Target, a PTS EIIA type-1 domain-containing protein from Lactobacillaceae: MFGFKKKSAESELKAPAAGKIIELAETKDPVFSTGAMGQGFGLDPTDGTIYAPISGTVSVVADTKHAIGIQTGDGLEVLLHLGIDTVELKGQFFELDVSKGQKVSASDRLGSMDLEQIKSKGYETTIMTVVTNSADKGIEVVPEPGTIEAGQTAAHLNQS
Binder, the starting nanobody: QVQLQESGGGLVQAGGSLRLSCTASGRTSSLNAMGWFRQAPGKDREFVAAIYLYLGFTDNAGSVKGRFTISRDNAKNTVYLQMNSLKPEDTAVYYCAASKSSLGATAESYDYWGQGTQVTVSS

Structure prediction before any mutation:
Amino acid sequence: MFGFKKKSAESELKAPAAGKIIELAETKDPVFSTGAMGQGFGLDPTDGTIYAPISGTVSVVADTKHAIGIQTGDGLEVLLHLGIDTVELKGQFFELDVSKGQKVSASDRLGSMDLEQIKSKGYETTIMTVVTNSADKGIEVVPEPGTIEAGQTAAHLNQS
Amino acid sequence: QVQLQESGGGLVQAGGSLRLSCTASGRTSSLNAMGWFRQAPGKDREFVAAIYLYLGFTDNAGSVKGRFTISRDNAKNTVYLQMNSLKPEDTAVYYCAASKSSLGATAESYDYWGQGTQVTVSS
């Protein structure tokens, strides 16, 4: 099947929310901060509306609504994890507008998280965006730290 | 290596329930996800449910959401699929699968597979 010799690959991850981009290693999540779930970045959100960081097909929707996975056309597996330890909230304070199998474009709305309620329960609202198969694909994720609006470039994807 | 053994399949009337089990053995500490796929005759293998062992959350396919529940027993290296309100269209061979990768979202993400257990739902 040689009809697919060249594919446009996504070269960027867009900010999934308005806020502050931080290095993944600076997040308070001991799993994500070590890179165990792949390369990516953290974001401390100032608004709870959540957008797709990349175009693709929704491949994971956590039953507790705090995590969404997107698989790109060239096979990257991108996980968007909303908050730290927020699986413990059992779906409270999250709304998702997408379903498994749905195609999304970068910066499409995915849903929302209620930042005040999540914080009031003692949870961090930091959002982790990671390419879980970055090592297998030879992808480096290079974030642009600092204040950002949703849909602006949060990180670059480089082939290594 | 990891070996996966399914059990609990069988014949059941529509509206009934079954519980599938999958026991993992070998180097199970390296696993990040376990899940269930199913394959009806003449169809592609389809995702049913997954549990992320390390992150501790679950994901169910829309077609089974509200009817099927995936859970785990850490002491026994076992995951379960509780299947309630079964329909004839749930008839399939059910496969347990396990992944070392962070996202077990598609069949290609799963490194280990069981032999499968038949579930047949009669009308």
């Amino acid at each position: 099947m040689f009809g697919f010799k060249k594919k446009s690959a996504e070269s960027e991850l867009k900010a999934p929310a308005a806020g502050k981009i931080i290095e993944l290693a600076e997040t308070k999540d001991p799993v994500f901060s070590t890179g165990a779930m792949g390369q990516g970045f953290g974001l401390d959100p100032t608004d709870g509306t959540i957008y797709a960081p990349i175009s693709g097909t929704v491949s994971v929707v956590a039953d507790t609504k705090h995590a969404i996975g997107i698989q790109t056309g060239d096979g990257l597996e991108v996980l968007l994890h909303l908050g730290i330890d927020t699986v413990e909230l059992k779906g409270q304070f999250f709304e998702l507008d997408v379903s498994k199998g749905q195609k999304v474009s970068a910066s499409d709305r995915l849903g929302s998280m209620d930042l005040e309620q999540i914080k009031s329960k003692g949870y961090e609202t930091t959002i982790m965006t990671v390419v879980t198969n970055s090592a297998d694909k030879g992808i480096e994720v290079v974030p642009e730290p600092g204040t950002i609006e949703a849909g602006q470039t949060a990180a670059h994807l480089n082939q290594s | 290596q990891v070996q996966l053994q399914e059990s609990g399949g069988g014949l059941v009337q529509a509206g009934g329930s079954l519980r599938l089990s999958c026991t993992a053995s070998g180097r199970t500490s390296s696993l990040n996800a376990m899940g269930w796929f199913r394959q009806a005759p003449g169809k592609d293998r389809e995702f049913v449910a997954a549990i992320y062992l390390y992150l501790g959350f679950t994901d169910n396919a829309g077609s089974v959401k509200g009817r099927f529940t995936i859970s785990r027993d850490n002491a026994k290296n076992t995951v379960y699929l509780q299947m309630n309100s079964l329909k004839p269209e749930d008839t399939a061979v059910y496969y347990c699968a396990a992944s070392k990768s962070s996202l077990g979202a598609t069949a290609e993400s799963y490194d280990y597979w069981g032999q499968g257990t038949q579930v047949t739902v009669s009308s």

Numbering runs sequentially along each chain. The site on the target mixes greasy and polar ground: F32, M37, V60, V61, A67 and L79 offer nonpolar surface, while D63 and E77 bring negative charge and K100 positive. The starting binder meets it mainly through two loops, CDR2 (Y54 to D59) and CDR3 (L103 to S109), with help from framework residues F47 and N60. Both the structures and the outcomes here are computer predictions; no assay stands behind them.

Is binding to the target preserved when the binder takes K100R and S102L, both in CDR3?
Result: Preserved and improved, by prediction, so this double mutant becomes the current lead. Binder residue 100 has no steady contact before or after. At 102, serine only grazes the target's T132, whereas leucine packs against M37 and T132, probably because it offers more nonpolar surface. Binder S109 loses its hydrogen bond to E77. The two mutations are not tested apart.

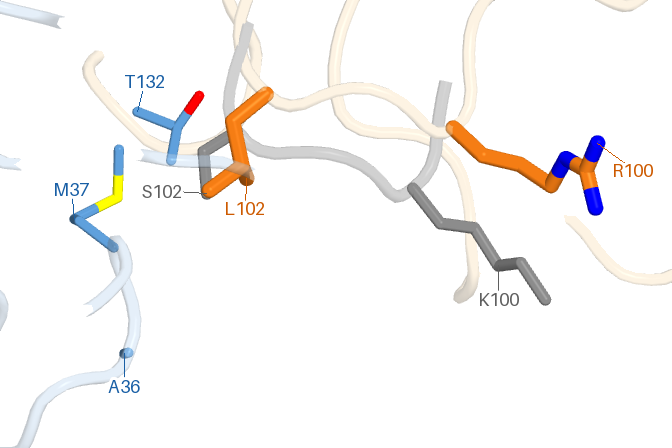
Close-up of S102L and K100R near target residues A36, M37 and T132, with the old side chains gray, the new ones orange and the target blue. Here and below, any dashes link polar atoms that lie close in one sampled model; the text follows the consensus of the predictions, so the two can differ.

True or false: with A105L in CDR3, the binder no longer binds the target as well as the current lead.
Result: True; it is predicted to bind less well, and the lead stays. A105 sits snugly on the target's S59. L105 spreads over S59, V60, E77 and K100 but touches each only lightly, perhaps because the larger side chain fits poorly here.

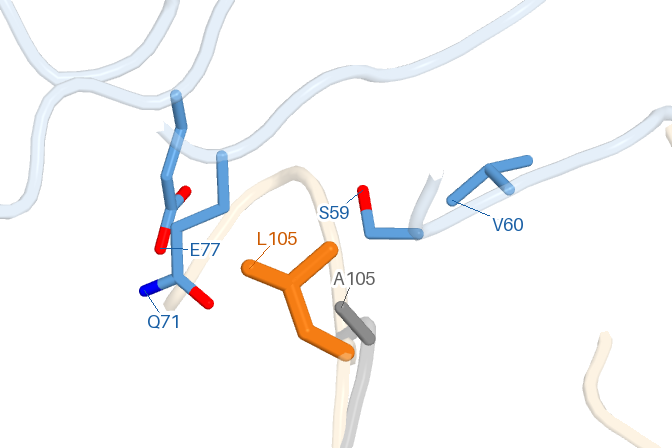
Close-up of A105L with target residues S59, V60, Q71 and E77.

Does the variant with G56R in CDR2 and L103V in CDR3 outperform the current lead at binding?
Result: No, it is predicted to underperform, and the lead is unchanged. R56 gains salt bridges to the target's D85 and E88, where glycine had only a faint contact with V87. But L103 packs on V60, G69, E77 and L79, and the shorter valine keeps only slight contact with E77 and T132. That lost packing may outweigh the new salt bridges, though the pair is tested only together.

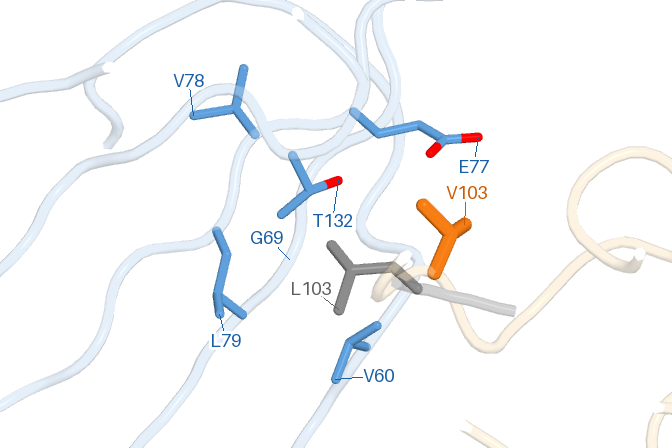
Close-up of L103V with target residues V60, G69, E77, V78, L79 and T132.

I'm tempted to drop Y52D plus T58N, both in CDR2, from the panel. Would that mean missing a better binder?
Result: No, drop it; predicted binding falls sharply, and the lead holds. In the lead, Y52 packs on the target's V60, and T58 hydrogen-bonds to D63 through both backbone and side chain. The variant gets no reliable placement, so its new contacts can't be read. A charged aspartate is likely a poor stand-in for an aromatic ring against valine.

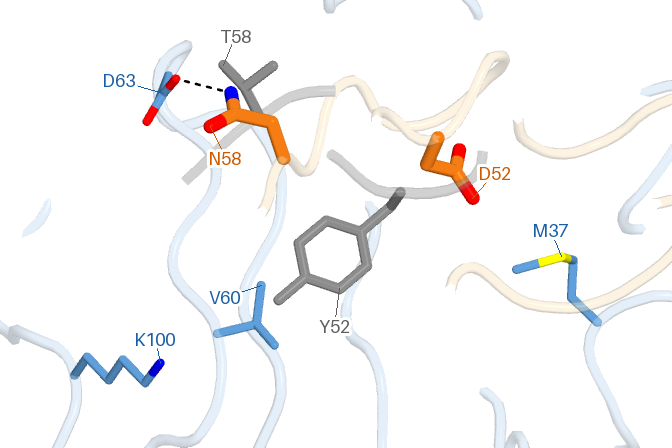
Close-up of T58N and Y52D with target residues M37, V60, D63 and K100.

Does D59A, in CDR2, help or hurt?
Result: It hurts badly, according to the model, and the lead stays put. D59's side chain hydrogen-bonds to the backbone of the target's V61 and forms a salt bridge with K100, though it also sits near the like-charged D63. Alanine can make neither polar contact, which may be why the model loses its confident pose.

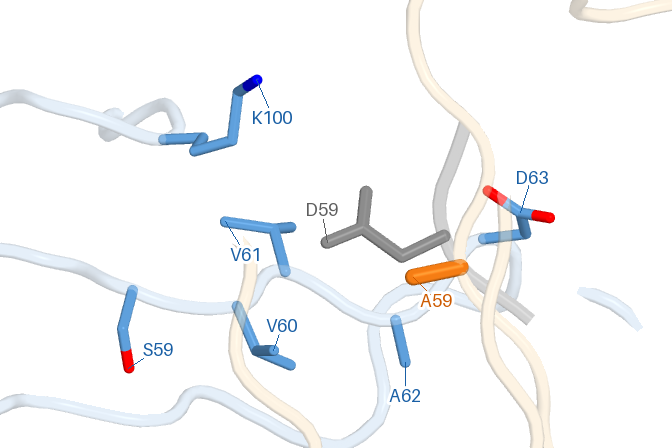
Close-up of D59A with target residues S59, V60, V61, A62, D63 and K100.

Is binding to the target preserved in the variant with T58N in CDR2 and L102S in CDR3?
Result: No, it's reduced, by prediction, and the lead carries on. N58 keeps its backbone pairing with the target's D63 but loses the side-chain hydrogen bond. S102 gives up leucine's packing on M37 and T132, a likely cost of its small, polar side chain. Binder D59 also loses its contacts with V61. The pose survives, so T58N alone may not explain the collapse seen alongside Y52D.

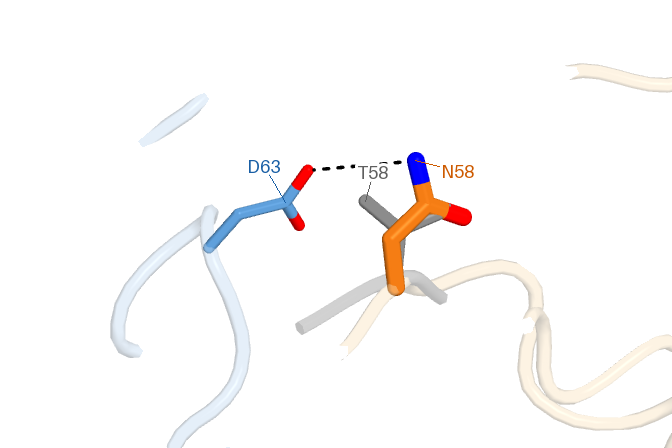
Close-up of T58N with target residue D63.

True or false: with Y54F and F57N in CDR2, the binder no longer binds the target as well as the current lead.
Result: True; predicted binding is far weaker, and the lead remains. Y54 packs on the target's M37, while F57 covers V60, A62, H66 and A67. No dependable pose shows what replaces them. Small, polar asparagine is probably a poor substitute for phenylalanine on that mostly nonpolar patch, but the step can't separate the two mutations.

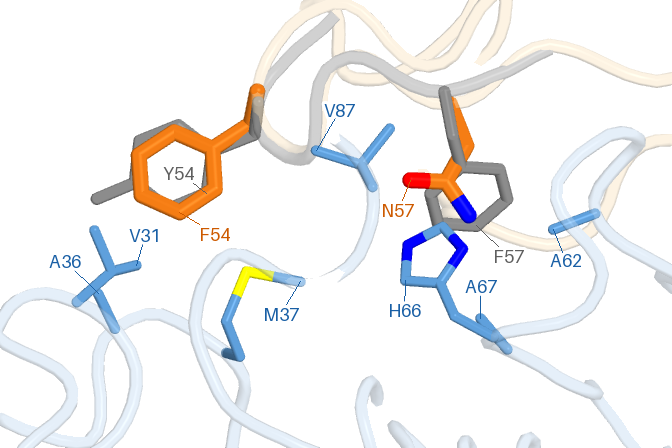
Close-up of F57N and Y54F, laid onto the earlier design's pose, with target residues V31, A36, M37, A62, H66, A67 and V87.

Does the L103F variant, changed in CDR3, outperform the current lead at binding?
Result: No, it is predicted to underperform, and the lead is kept. The contacts don't explain this: F103 keeps leucine's packing on the target's V60, G69, E77 and L79, and adds I70 and V78.

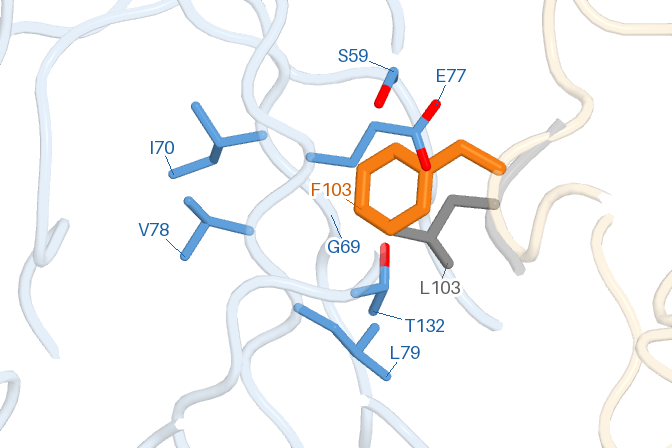
Close-up of L103F with target residues S59, G69, I70, E77, V78, L79 and T132.

I'm tempted to drop D59S (CDR2) plus S109Q (CDR3) from the panel. Would that mean missing a better binder?
Result: Yes, keep it; it is predicted to bind better and becomes the lead. S59 gives up the salt bridge to the target's K100 but keeps the hydrogen bond to V61's backbone, and it removes a negative charge from beside D63, a plausible benefit. Q109 hydrogen-bonds to E77, which S109 in the previous lead does not. Elsewhere, binder L55 now packs on L79, and the backbone of A105 bonds to K100. Credit stays shared.

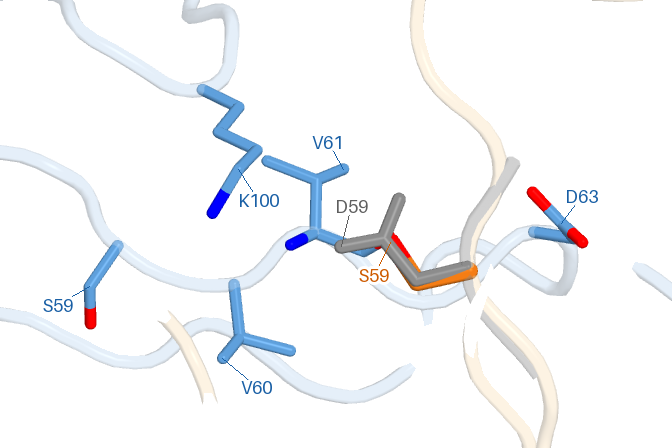
Close-up of D59S with target residues S59, V60, V61, D63 and K100.

Do Y54S and F57L, together in CDR2, help or hurt?
Result: They hurt severely in the prediction, and the lead stands. Y54 packs on the target's V31 and M37, and F57 on V60, A62, H66 and A67; the variant has no trustworthy pose. Leucine is nonpolar too, so the loss may reflect the missing aromatic ring, if position 57 is responsible.

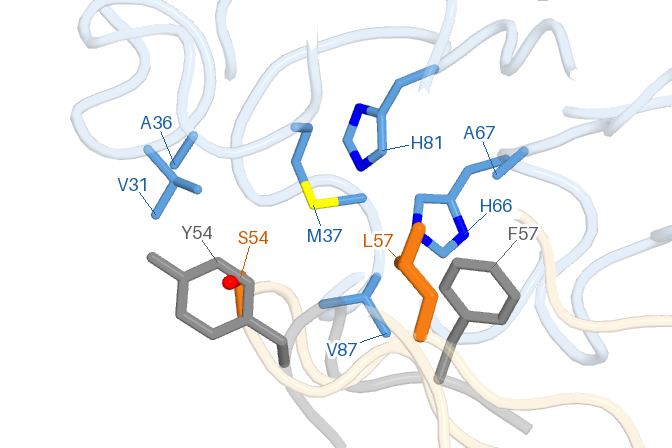
Close-up of F57L and Y54S with target residues V31, A36, M37, H66, A67, H81 and V87.

Is binding to the target preserved in the T58D variant, changed in CDR2?
Result: No, it's reduced, by prediction, and the lead doesn't change. The backbone pairing with the target's D63 survives, but threonine's side-chain hydrogen bond gives way to an aspartate facing another aspartate. Repulsion between like charges is the probable cost. Binder L103 also loses its packing on T132.

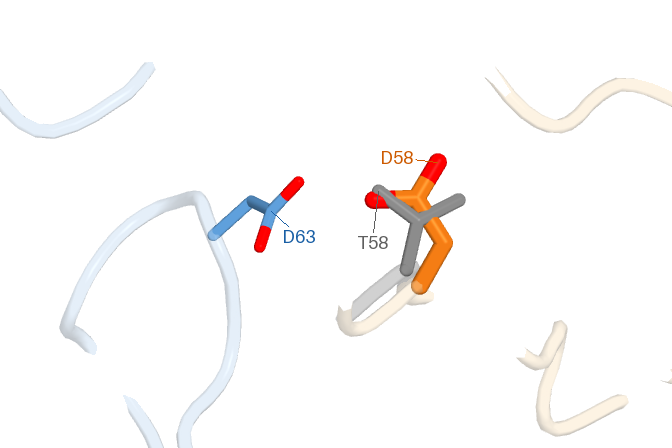
Close-up of T58D with target residue D63.

True or false: with Y54K in CDR2, the binder no longer binds the target as well as the current lead.
Result: False; it is predicted to bind better, and it takes over as the lead. K54 keeps tyrosine's packing on the target's M37 and lets go of V31. That is a net loss of contact, so the contacts leave the gain unexplained. As a single mutation, though, it earns the credit alone.

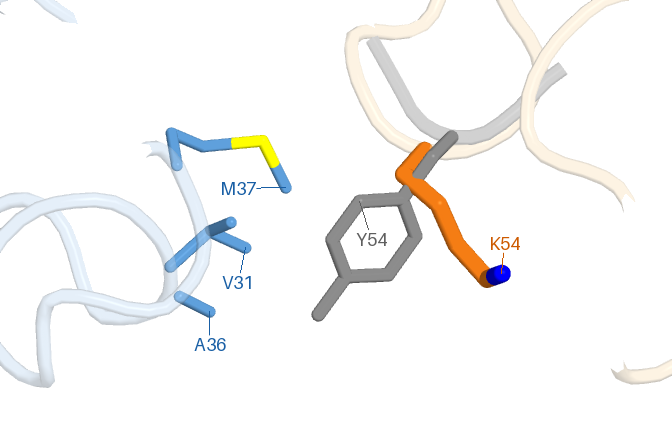
Close-up of Y54K with target residues V31, A36 and M37.

Does the variant with Y52F and F57P, both in CDR2, outperform the current lead at binding?
Result: No, it is predicted to underperform by a wide margin, and the lead stays. Y52 packs on the target's V60, and F57 on V60, A62, H66 and A67. The new pose is too uncertain to read. F52 keeps an aromatic ring while P57 loses one, so position 57 is the likelier culprit, though this isn't isolated.

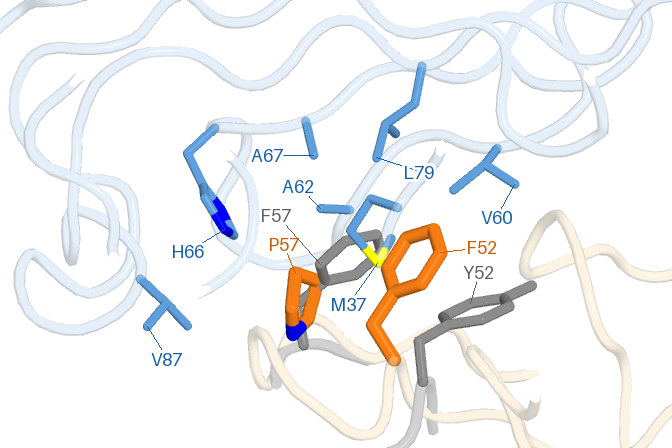
Close-up of F57P and Y52F with target residues M37, V60, A62, H66, A67, L79 and V87.

I'm tempted to drop Y52I plus G56Y, both in CDR2, from the panel. Would that mean missing a better binder?
Result: No, drop it; predicted binding declines steeply, and the lead is retained. Y52 packs on the target's V60, and G56 merely skims V87. No firm pose emerges for the variant. Isoleucine is nonpolar but lacks tyrosine's ring, which may matter; the bulky Y56 could equally be to blame.

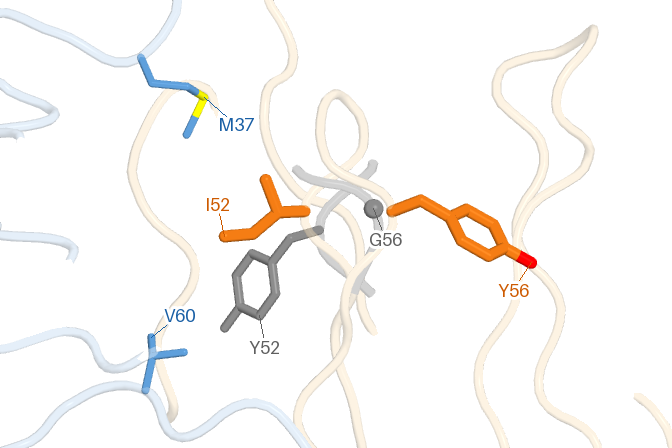
Close-up of Y52I and G56Y with target residues M37 and V60.

Do S59A in CDR2 and L102K in CDR3 help or hurt?
Result: They hurt greatly, by prediction, and the lead is untouched. S59's side chain hydrogen-bonds to the backbone of the target's V61, and L102 packs on M37 and T132. The model can't place the variant confidently. Alanine can't make that hydrogen bond, a likely factor given how D59A fares, but L102K may contribute.

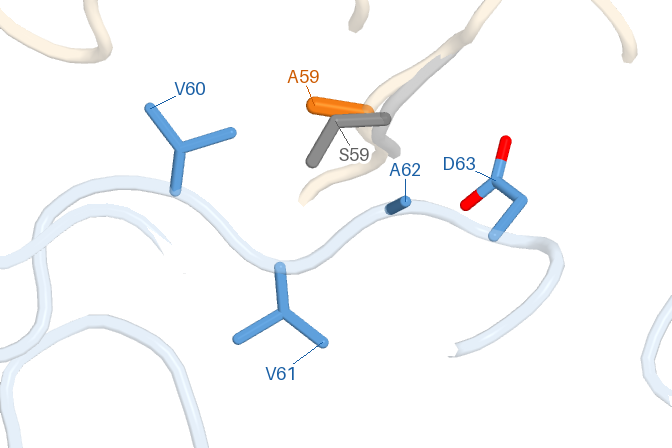
Close-up of S59A, laid onto the earlier design's pose, with target residues V60, V61, A62 and D63.

The best design overall is the Y54K lead, which carries K100R, S102L, D59S, S109Q and Y54K and is predicted to bind far better than the start: QVQLQESGGGLVQAGGSLRLSCTASGRTSSLNAMGWFRQAPGKDREFVAAIYLKLGFTSNAGSVKGRFTISRDNAKNTVYLQMNSLKPEDTAVYYCAASRSLLGATAEQYDYWGQGTQVTVSS

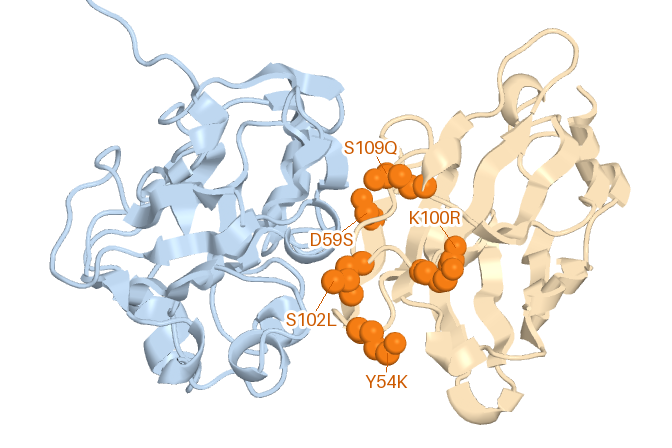
The whole final complex, with the target pale blue, the binder pale orange and the side chains that differ from the start shown as orange spheres.

What does this target want from a binder? The predictions favor a CDR2 that keeps aromatic F57 over V60, A62, H66 and A67, and Y52 on V60; every replacement tried at either position fails badly, though always with a partner mutation. At 58, threonine suits D63, and an added negative charge there is best avoided. At 59, the predictions favor a side chain that can hydrogen-bond to V61's backbone: serine serves, alanine does not. At 54, lysine is preferred to tyrosine. In CDR3, leucine at 103 does better than larger phenylalanine and, in a paired test, smaller valine. Leucine at 102 suits M37 and T132, and small alanine at 105 suits S59. Glutamine at 109 can reach E77, though its own share of the gain is unknown.